Side-chain swaps in a minibinder for a DUF2384 domain

The starting design is a helical minibinder of 94 residues that lies against the DUF2384 domain-containing protein of Spirosoma aureum. All structures and binding outcomes here come from computer prediction, and none has been measured in the laboratory.

Target sequence: MPAPDDDHIKRDQLPLSMAEDLADVLDLTDKEMATILTISIRTYHRLKQKGLLNPVASERLLMLKDLAEYGLEVFEDQSNFNEWLRFPLQELSNNSPLNLLDTATGIARIKTILGRIDYGVFS

Starting design: MRRRLSREERERAERRRRFLERLVAFGREMGFDPEDIERAERILSEMTPRSALPQGWMAIEPAKGARDVESAREAFREGLDVLEERLREEERRR

Predicted structure:
Amino acid sequence: MPAPDDDHIKRDQLPLSMAEDLADVLDLTDKEMATILTISIRTYHRLKQKGLLNPVASERLLMLKDLAEYGLEVFEDQSNFNEWLRFPLQELSNNSPLNLLDTATGIARIKTILGRIDYGVFS
Amino acid sequence: MRRRLSREERERAERRRRFLERLVAFGREMGFDPEDIERAERILSEMTPRSALPQGWMAIEPAKGARDVESAREAFREGLDVLEERLREEERRR
């Protein structure tokens, strides 16, 4: 096919199985994952039947995946990273890192904290 | 027999050293028992440099929220018990 017209390619819709795999890595419930993806739990379950996330949820999943990859690299242990995700931090007004993952700003903030841990910046 | 450290290993060891210096200073400021501060140093020095930072960071976090000095000391000591258990787990994986 010599006509490389890609106008028909769907934008950034990721497979739902990627969300399920990441939820398994992070010990997330379906409700927690739906919250992070900024969709209702009912919508999340409906998308499971279709096998694809919508574009907005797909973008959020990539941000979460990037965060998770960095966190697992910093902690070198899935169980320890997942414990940290749920641990109330004083600088987050006793919210856990997990509680902030439902916004892009929150994800960026948690990545910044992971960077401080990675480099040994105290406090 | 000792082997030479890679550049990455040396950088990680330097980050651990700086973290330990800050941990000692923080513990003294907070009024932690000197024996507990020394215990933290020993455990974290025995961990791999890469795991020591997140584990050390986690060990002090509960003490930051404590109501008073005695509660902070107790929280720190409990954190050290967890930290030591994680060191033993790390050693089993080596």

The binder's first helix pairs R12 and R15 with the target's D118 and gathers F19, R22, L23 and F26 around the target's F122. Its third helix runs from the target's acidic E73 and E76 across a hydrophobic surface that includes F75, W84, F87 and I117. From the fourth helix, R86 reaches the target's N80 and E83. Every swap is made in the incumbent, the best design so far, and judged against it.

What does L53F, in the third helix, do to the starting design?

The predicted effect is strongly negative. The leucine rests against the target's Y119 and G120, whereas with phenylalanine the binder cannot be placed reliably. Glycine lets a neighbor come close to the backbone, which may leave too little room for a ring.

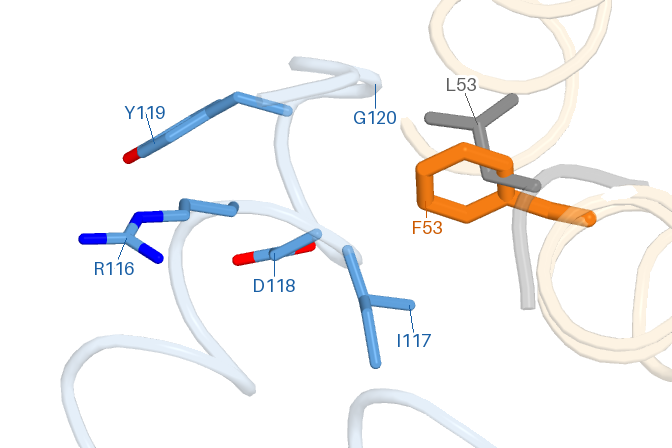
L53F near the target's Y119 and G120, with the old side chain gray, the new one orange and target residues blue. In every panel, a dashed line is a polar contact in that particular model; some don't hold up in repeat predictions, and the text doesn't count them.

How does M58F, further along that helix, compare?

It scores far below the incumbent. Methionine lies against the target's W84 and F87, and the swap leaves the binding position uncertain. A flexible chain can probably settle between these aromatic residues in a way that a rigid ring cannot.

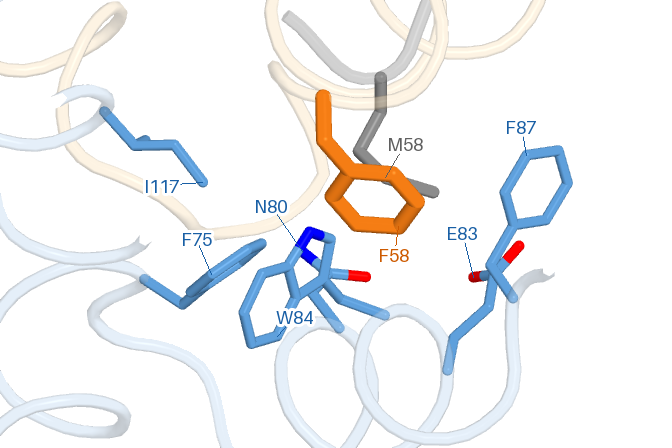
M58F, overlaid on the earlier design's pose, near the target's W84 and F87.

What happens with K64F?

The predicted effect is sharply negative. The lysine only grazes the target's Q90, yet replacing it with phenylalanine yields no dependable model of the complex. So faint a contact does not explain the loss.

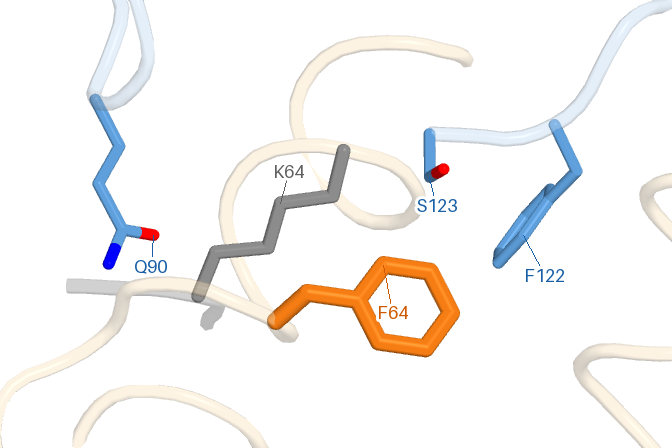
K64F, overlaid on the earlier design's pose, near the target's Q90, F122 and S123.

Where does E61Q leave the design?

It scores above the incumbent and takes its place. Glutamate touches the target's F87 and L89 and hydrogen-bonds to the backbone of Q90, while glutamine keeps only the F87 contact. The gain may come from removing a charge beside hydrophobic residues.

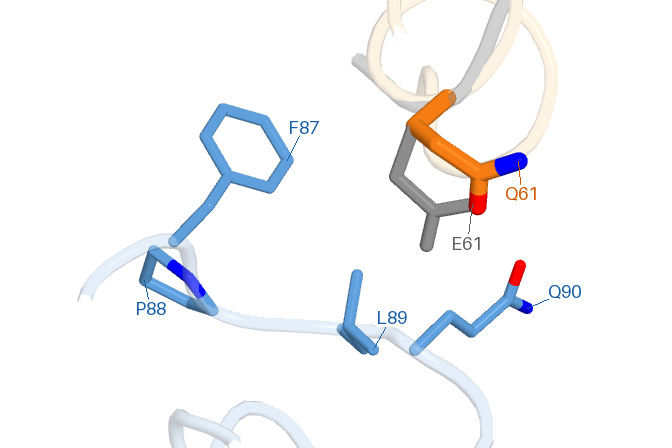
E61Q beside the target's F87, L89 and Q90.

With Q61 in place, what is the effect of Q55V?

The design falls far below the incumbent. Glutamine just brushes the target's N80, and with valine the pose becomes unreliable. Valine is nonpolar and less suited to a helix, either of which could matter, but the contacts do not settle it.

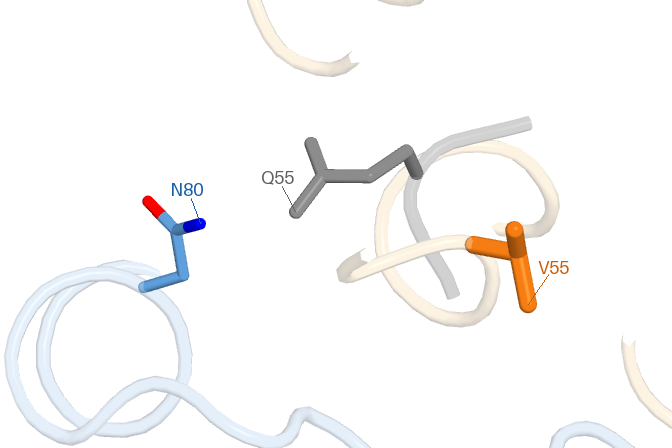
Q55V beside the target's N80.

How does the pair R18A/K64Q fare?

Its predicted effect is strongly negative. In the incumbent, R18 skims the target's Y119 and K64 hydrogen-bonds to the backbone of the target's S123. The new design has no trustworthy pose, and the loss cannot be assigned to either swap alone.

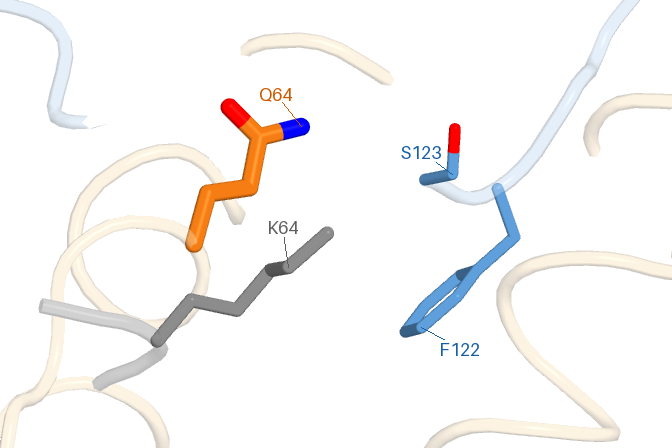
K64Q, overlaid on the earlier design's pose, near the target's F122 and S123.

What follows from R50W, at the start of the third helix?

The design scores well below the incumbent, by a large margin. Arginine forms a salt bridge with the target's E76 and a hydrogen bond to the backbone of E73. With tryptophan the binder finds no clear placement, plausibly because a bulky neutral ring cannot answer these acidic residues.

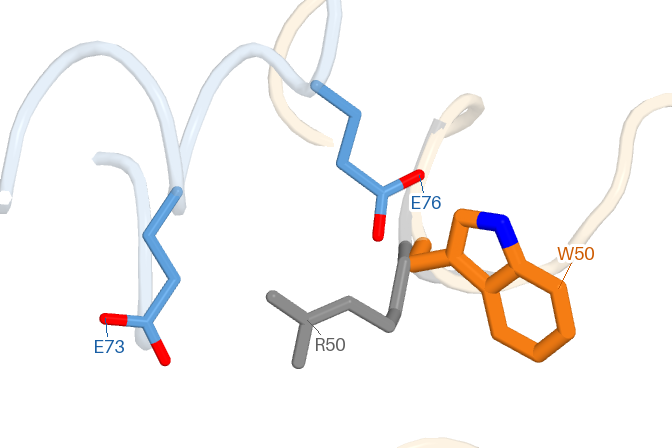
R50W, overlaid on the earlier design's pose, near the target's E73 and E76.

What comes of combining R50K/P62R?

The predicted effect is positive, and both swaps are carried forward. K50 keeps the backbone hydrogen bond and shifts the salt bridge from the target's E76 to E73. R62 touches the target's F87, as proline did, and adds a salt bridge with E83, although the binder's L23 loses touch with the target's F122. The new charge pair is a plausible contributor, but neither swap is tested alone.

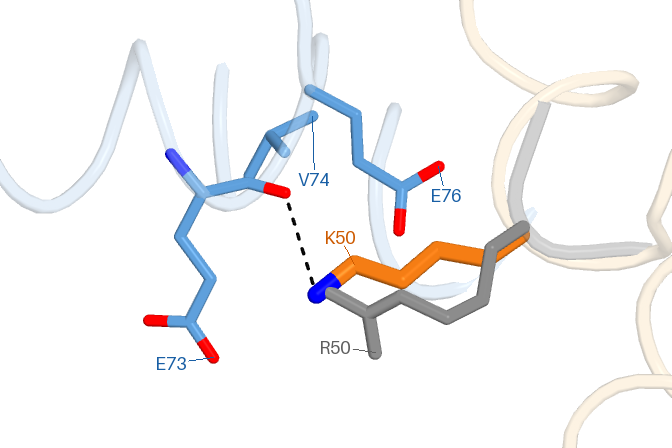
R50K beside the target's E73, V74 and E76.

How does L53F score in this updated incumbent?

It again lands far below. The leucine here sits against the target's G120, and phenylalanine once more leaves the pose unresolved. The swaps adopted since the start apparently make no room for the ring.

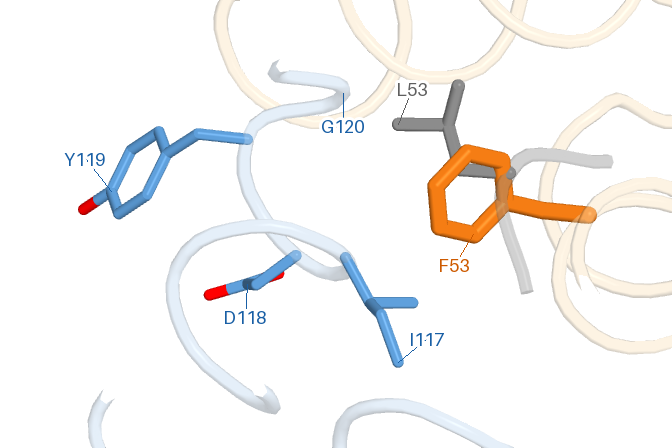
L53F beside the target's I117, D118, Y119 and G120.

What does the neighboring swap P54S do?

The predicted effect is strongly positive, making this the new incumbent. Proline touches the target's F75 and I117, whereas serine sits against V74 and F75. The binder's T48 and the backbone of its S51 gain hydrogen bonds to the target's E76, though K50 loses its backbone bond and the binder's E90 comes near the like-charged E76. Removing proline may let this stretch of helix settle more closely against the target.

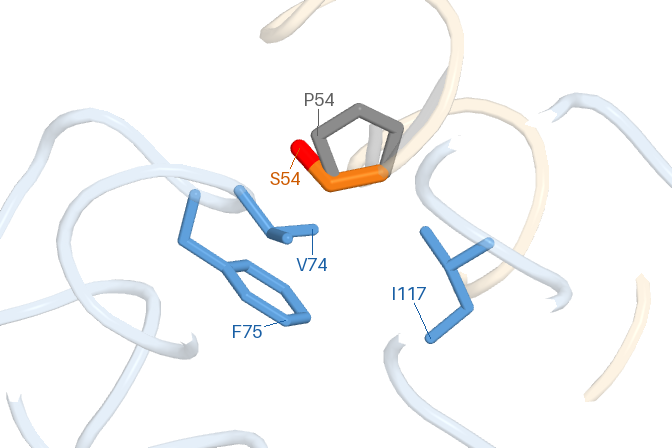
P54S beside the target's V74, F75 and I117.

What is the result of R62D?

It scores far below the incumbent. Arginine pairs with the target's E83 and leans on F87, while aspartate loses the salt bridge and hardly reaches the ring. Elsewhere some contacts form, but the binder's K50, S51 and L53 each lose a link. An acid beside the target's E83 probably turns attraction into repulsion.

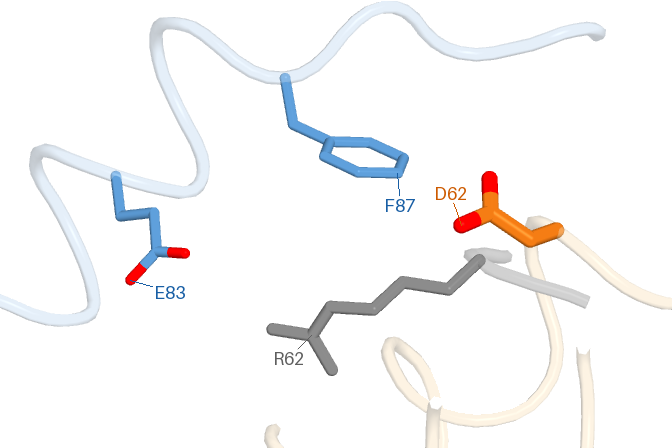
R62D beside the target's E83 and F87.

How does F26W, in the first helix, compare?

The predicted effect is roughly neutral, so F26 stays. Both rings lie against the target's F122, suggesting that this spot accepts a larger aromatic group without rewarding it.

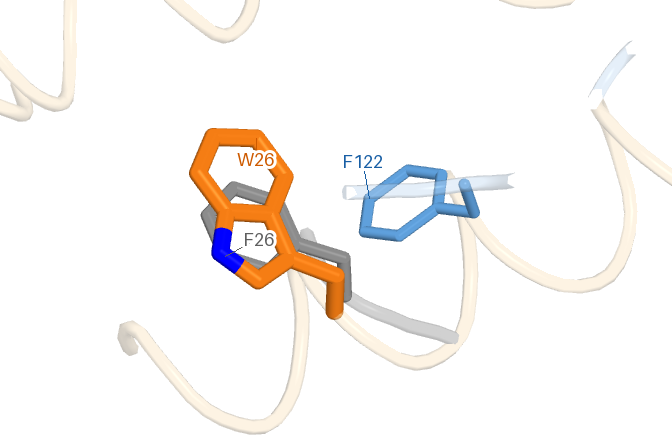
F26W beside the target's F122.

What about W57H?

It scores about level with the incumbent and is not kept. Tryptophan spans the target's W84, L89, I113 and I117. Histidine retains the I117 contact and hydrogen-bonds to W84, a polar link that may make up for the smaller hydrophobic surface.

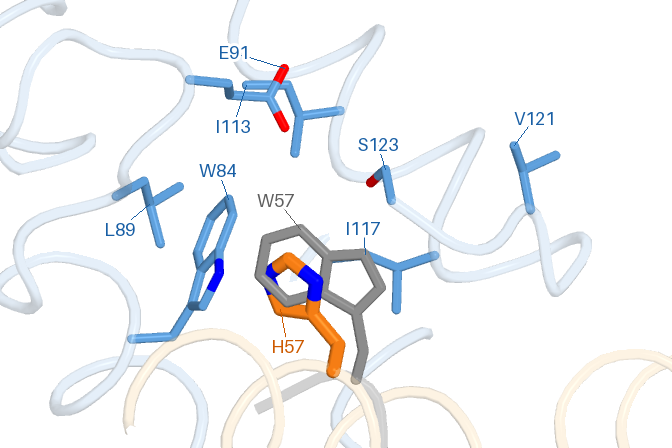
W57H among the target's W84, L89, I113 and I117.

Where does S54L/K64A land?

It lands far below the incumbent, with no reliable pose. S54 had been against the target's V74 and F75, and K64 bonded to the backbone of the target's S123. Leucine may crowd the first site and alanine cannot make a side-chain hydrogen bond at the second, so either could be responsible.

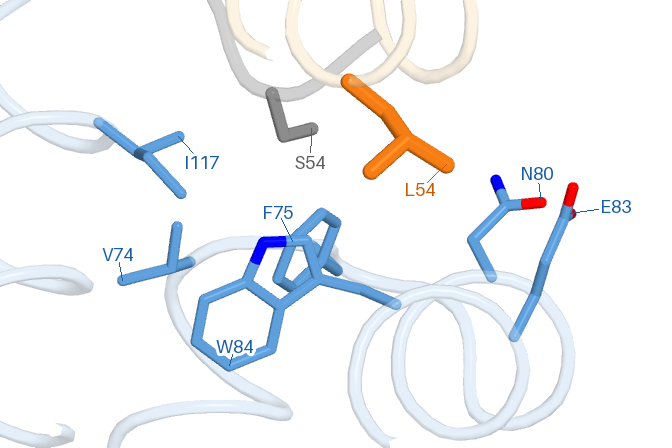
S54L beside the target's V74, F75 and W84.

What does M58A do?

Its predicted effect is heavily negative. Alanine is too short to fill methionine's place against the target's W84 and F87, and the binder's position becomes uncertain. Since phenylalanine also scores poorly here, the site seems to need both reach and flexibility.

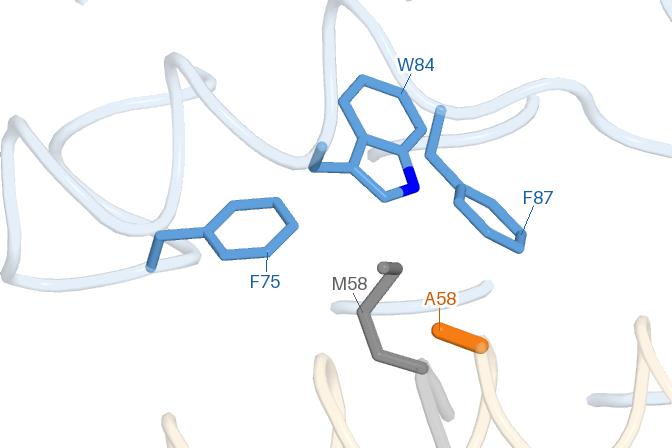
M58A beside the target's F75, W84 and F87.

How does R22K/K50R/W57Y fare?

It scores above the incumbent and replaces it. K22 keeps the contact with the target's F122, and Y57 lies against W84 and I117, giving up L89 and I113. The restored R50 bridges to the target's D118 as well as E73, while the binder's R15 loses its own salt bridge to D118. Arginine's broad charged group may help span the acids, but the credit belongs to the set.

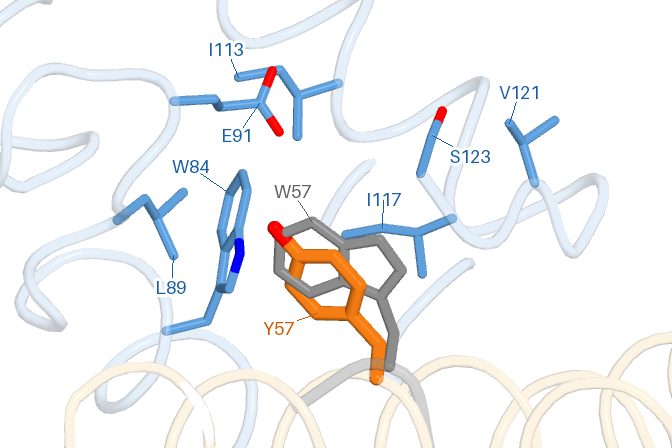
W57Y among the target's W84, L89, I113 and I117.

What is the effect of S54V/R62K?

The predicted effect is negative. K62 preserves arginine's contacts with the target's E83 and F87. V54 still touches the target's V74 and F75 but lacks the hydrogen bond that serine now makes to the V74 backbone. The binder's T48 and S51 also lose their bonds to the target's E76, although its Y57 and Q61 gain bonds elsewhere. This points toward valine as the cause without isolating it.

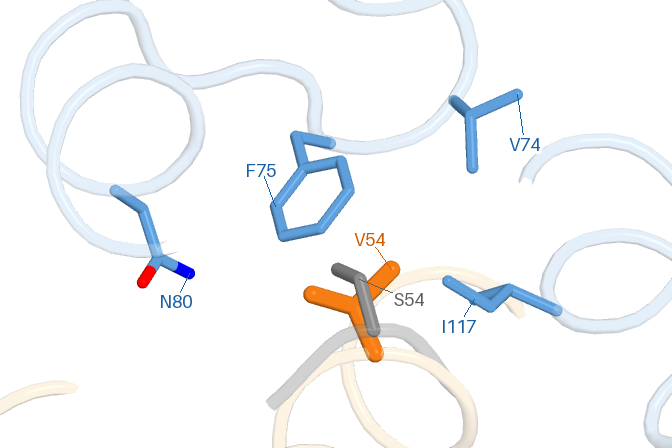
S54V beside the target's V74 and F75.

What happens with F19N/L23M/R62H?

The design scores far below the incumbent and cannot be docked with any certainty. F19 had covered the target's G120 and F122, L23 had only grazed F122, and R62 had paired with the target's E83. Losing an aromatic contact or a dependable positive charge could each be costly, and their effects cannot be separated here.

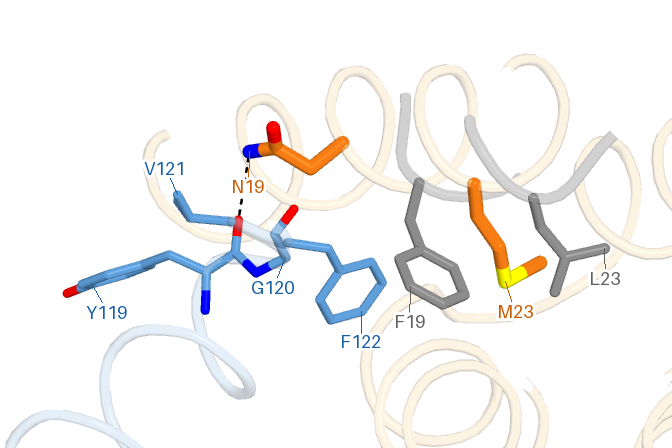
F19N/L23M beside the target's G120, V121 and F122.

How does L53A compare?

The predicted effect is strongly negative. Leucine's contact with the target's G120 gives way to faint touches on I117 and F122. The binder's K22 and F26 also come away from the target's F122, while its Y57 moves onto it. Taken with L53F, this suggests that leucine is the size that holds the surrounding contacts in place.

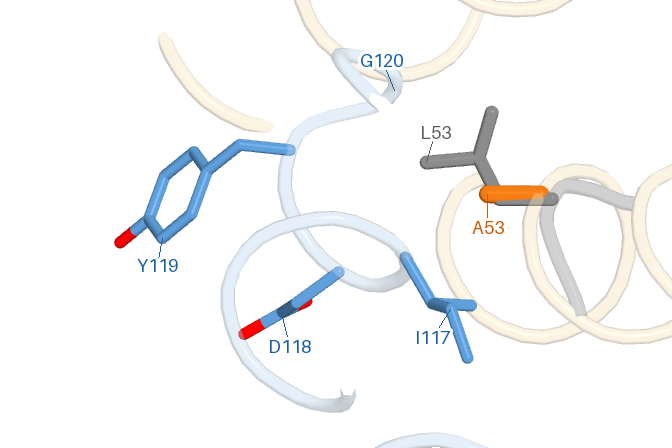
L53A beside the target's I117, Y119 and G120.

The best design overall carries R22K/P54S/W57Y/E61Q/P62R, with position 50 back at arginine. It scores far above the start, and its interface is predicted with confidence.

Final design: MRRRLSREERERAERRRRFLEKLVAFGREMGFDPEDIERAERILSEMTPRSALSQGYMAIQRAKGARDVESAREAFREGLDVLEERLREEERRR

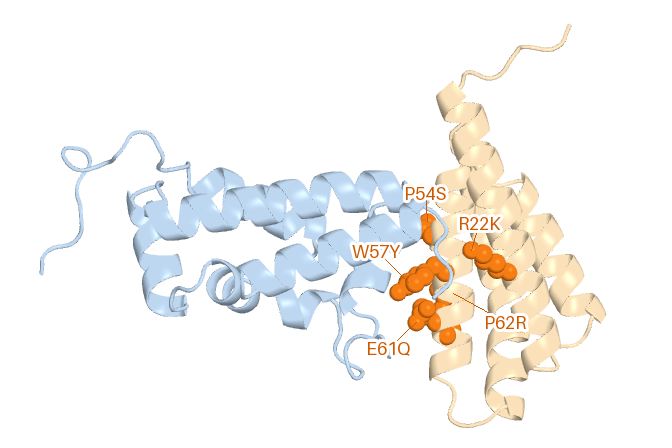
The whole final complex, with the target pale blue, the binder pale orange and side chains that differ from the start as orange spheres.

The predictions favor a binder whose third helix fits the target's hydrophobic surface closely, with leucine at 53 against the target's G120 and methionine at 58 against its W84 and F87. At binder position 54 they favor a small polar serine, which accompanies hydrogen bonds from the binder's T48 and S51 to the target's E76. Position 57 accepts several aromatic rings, and neutral glutamine is preferred to glutamate at 61. In the first helix, F19 and an aromatic residue at 26 cover the target's F122.

Around this core, the predictions favor positive charges facing the target's acids: a basic residue at binder position 50 for the target's E73, and arginine at 62 for its E83. The binder's Q55 and K64 are best retained, although the reasons are less clear. The swaps to avoid are rings or alanine at 53 and 58, tryptophan at 50, an acid at 62 and, more tentatively, larger hydrophobic side chains at 54.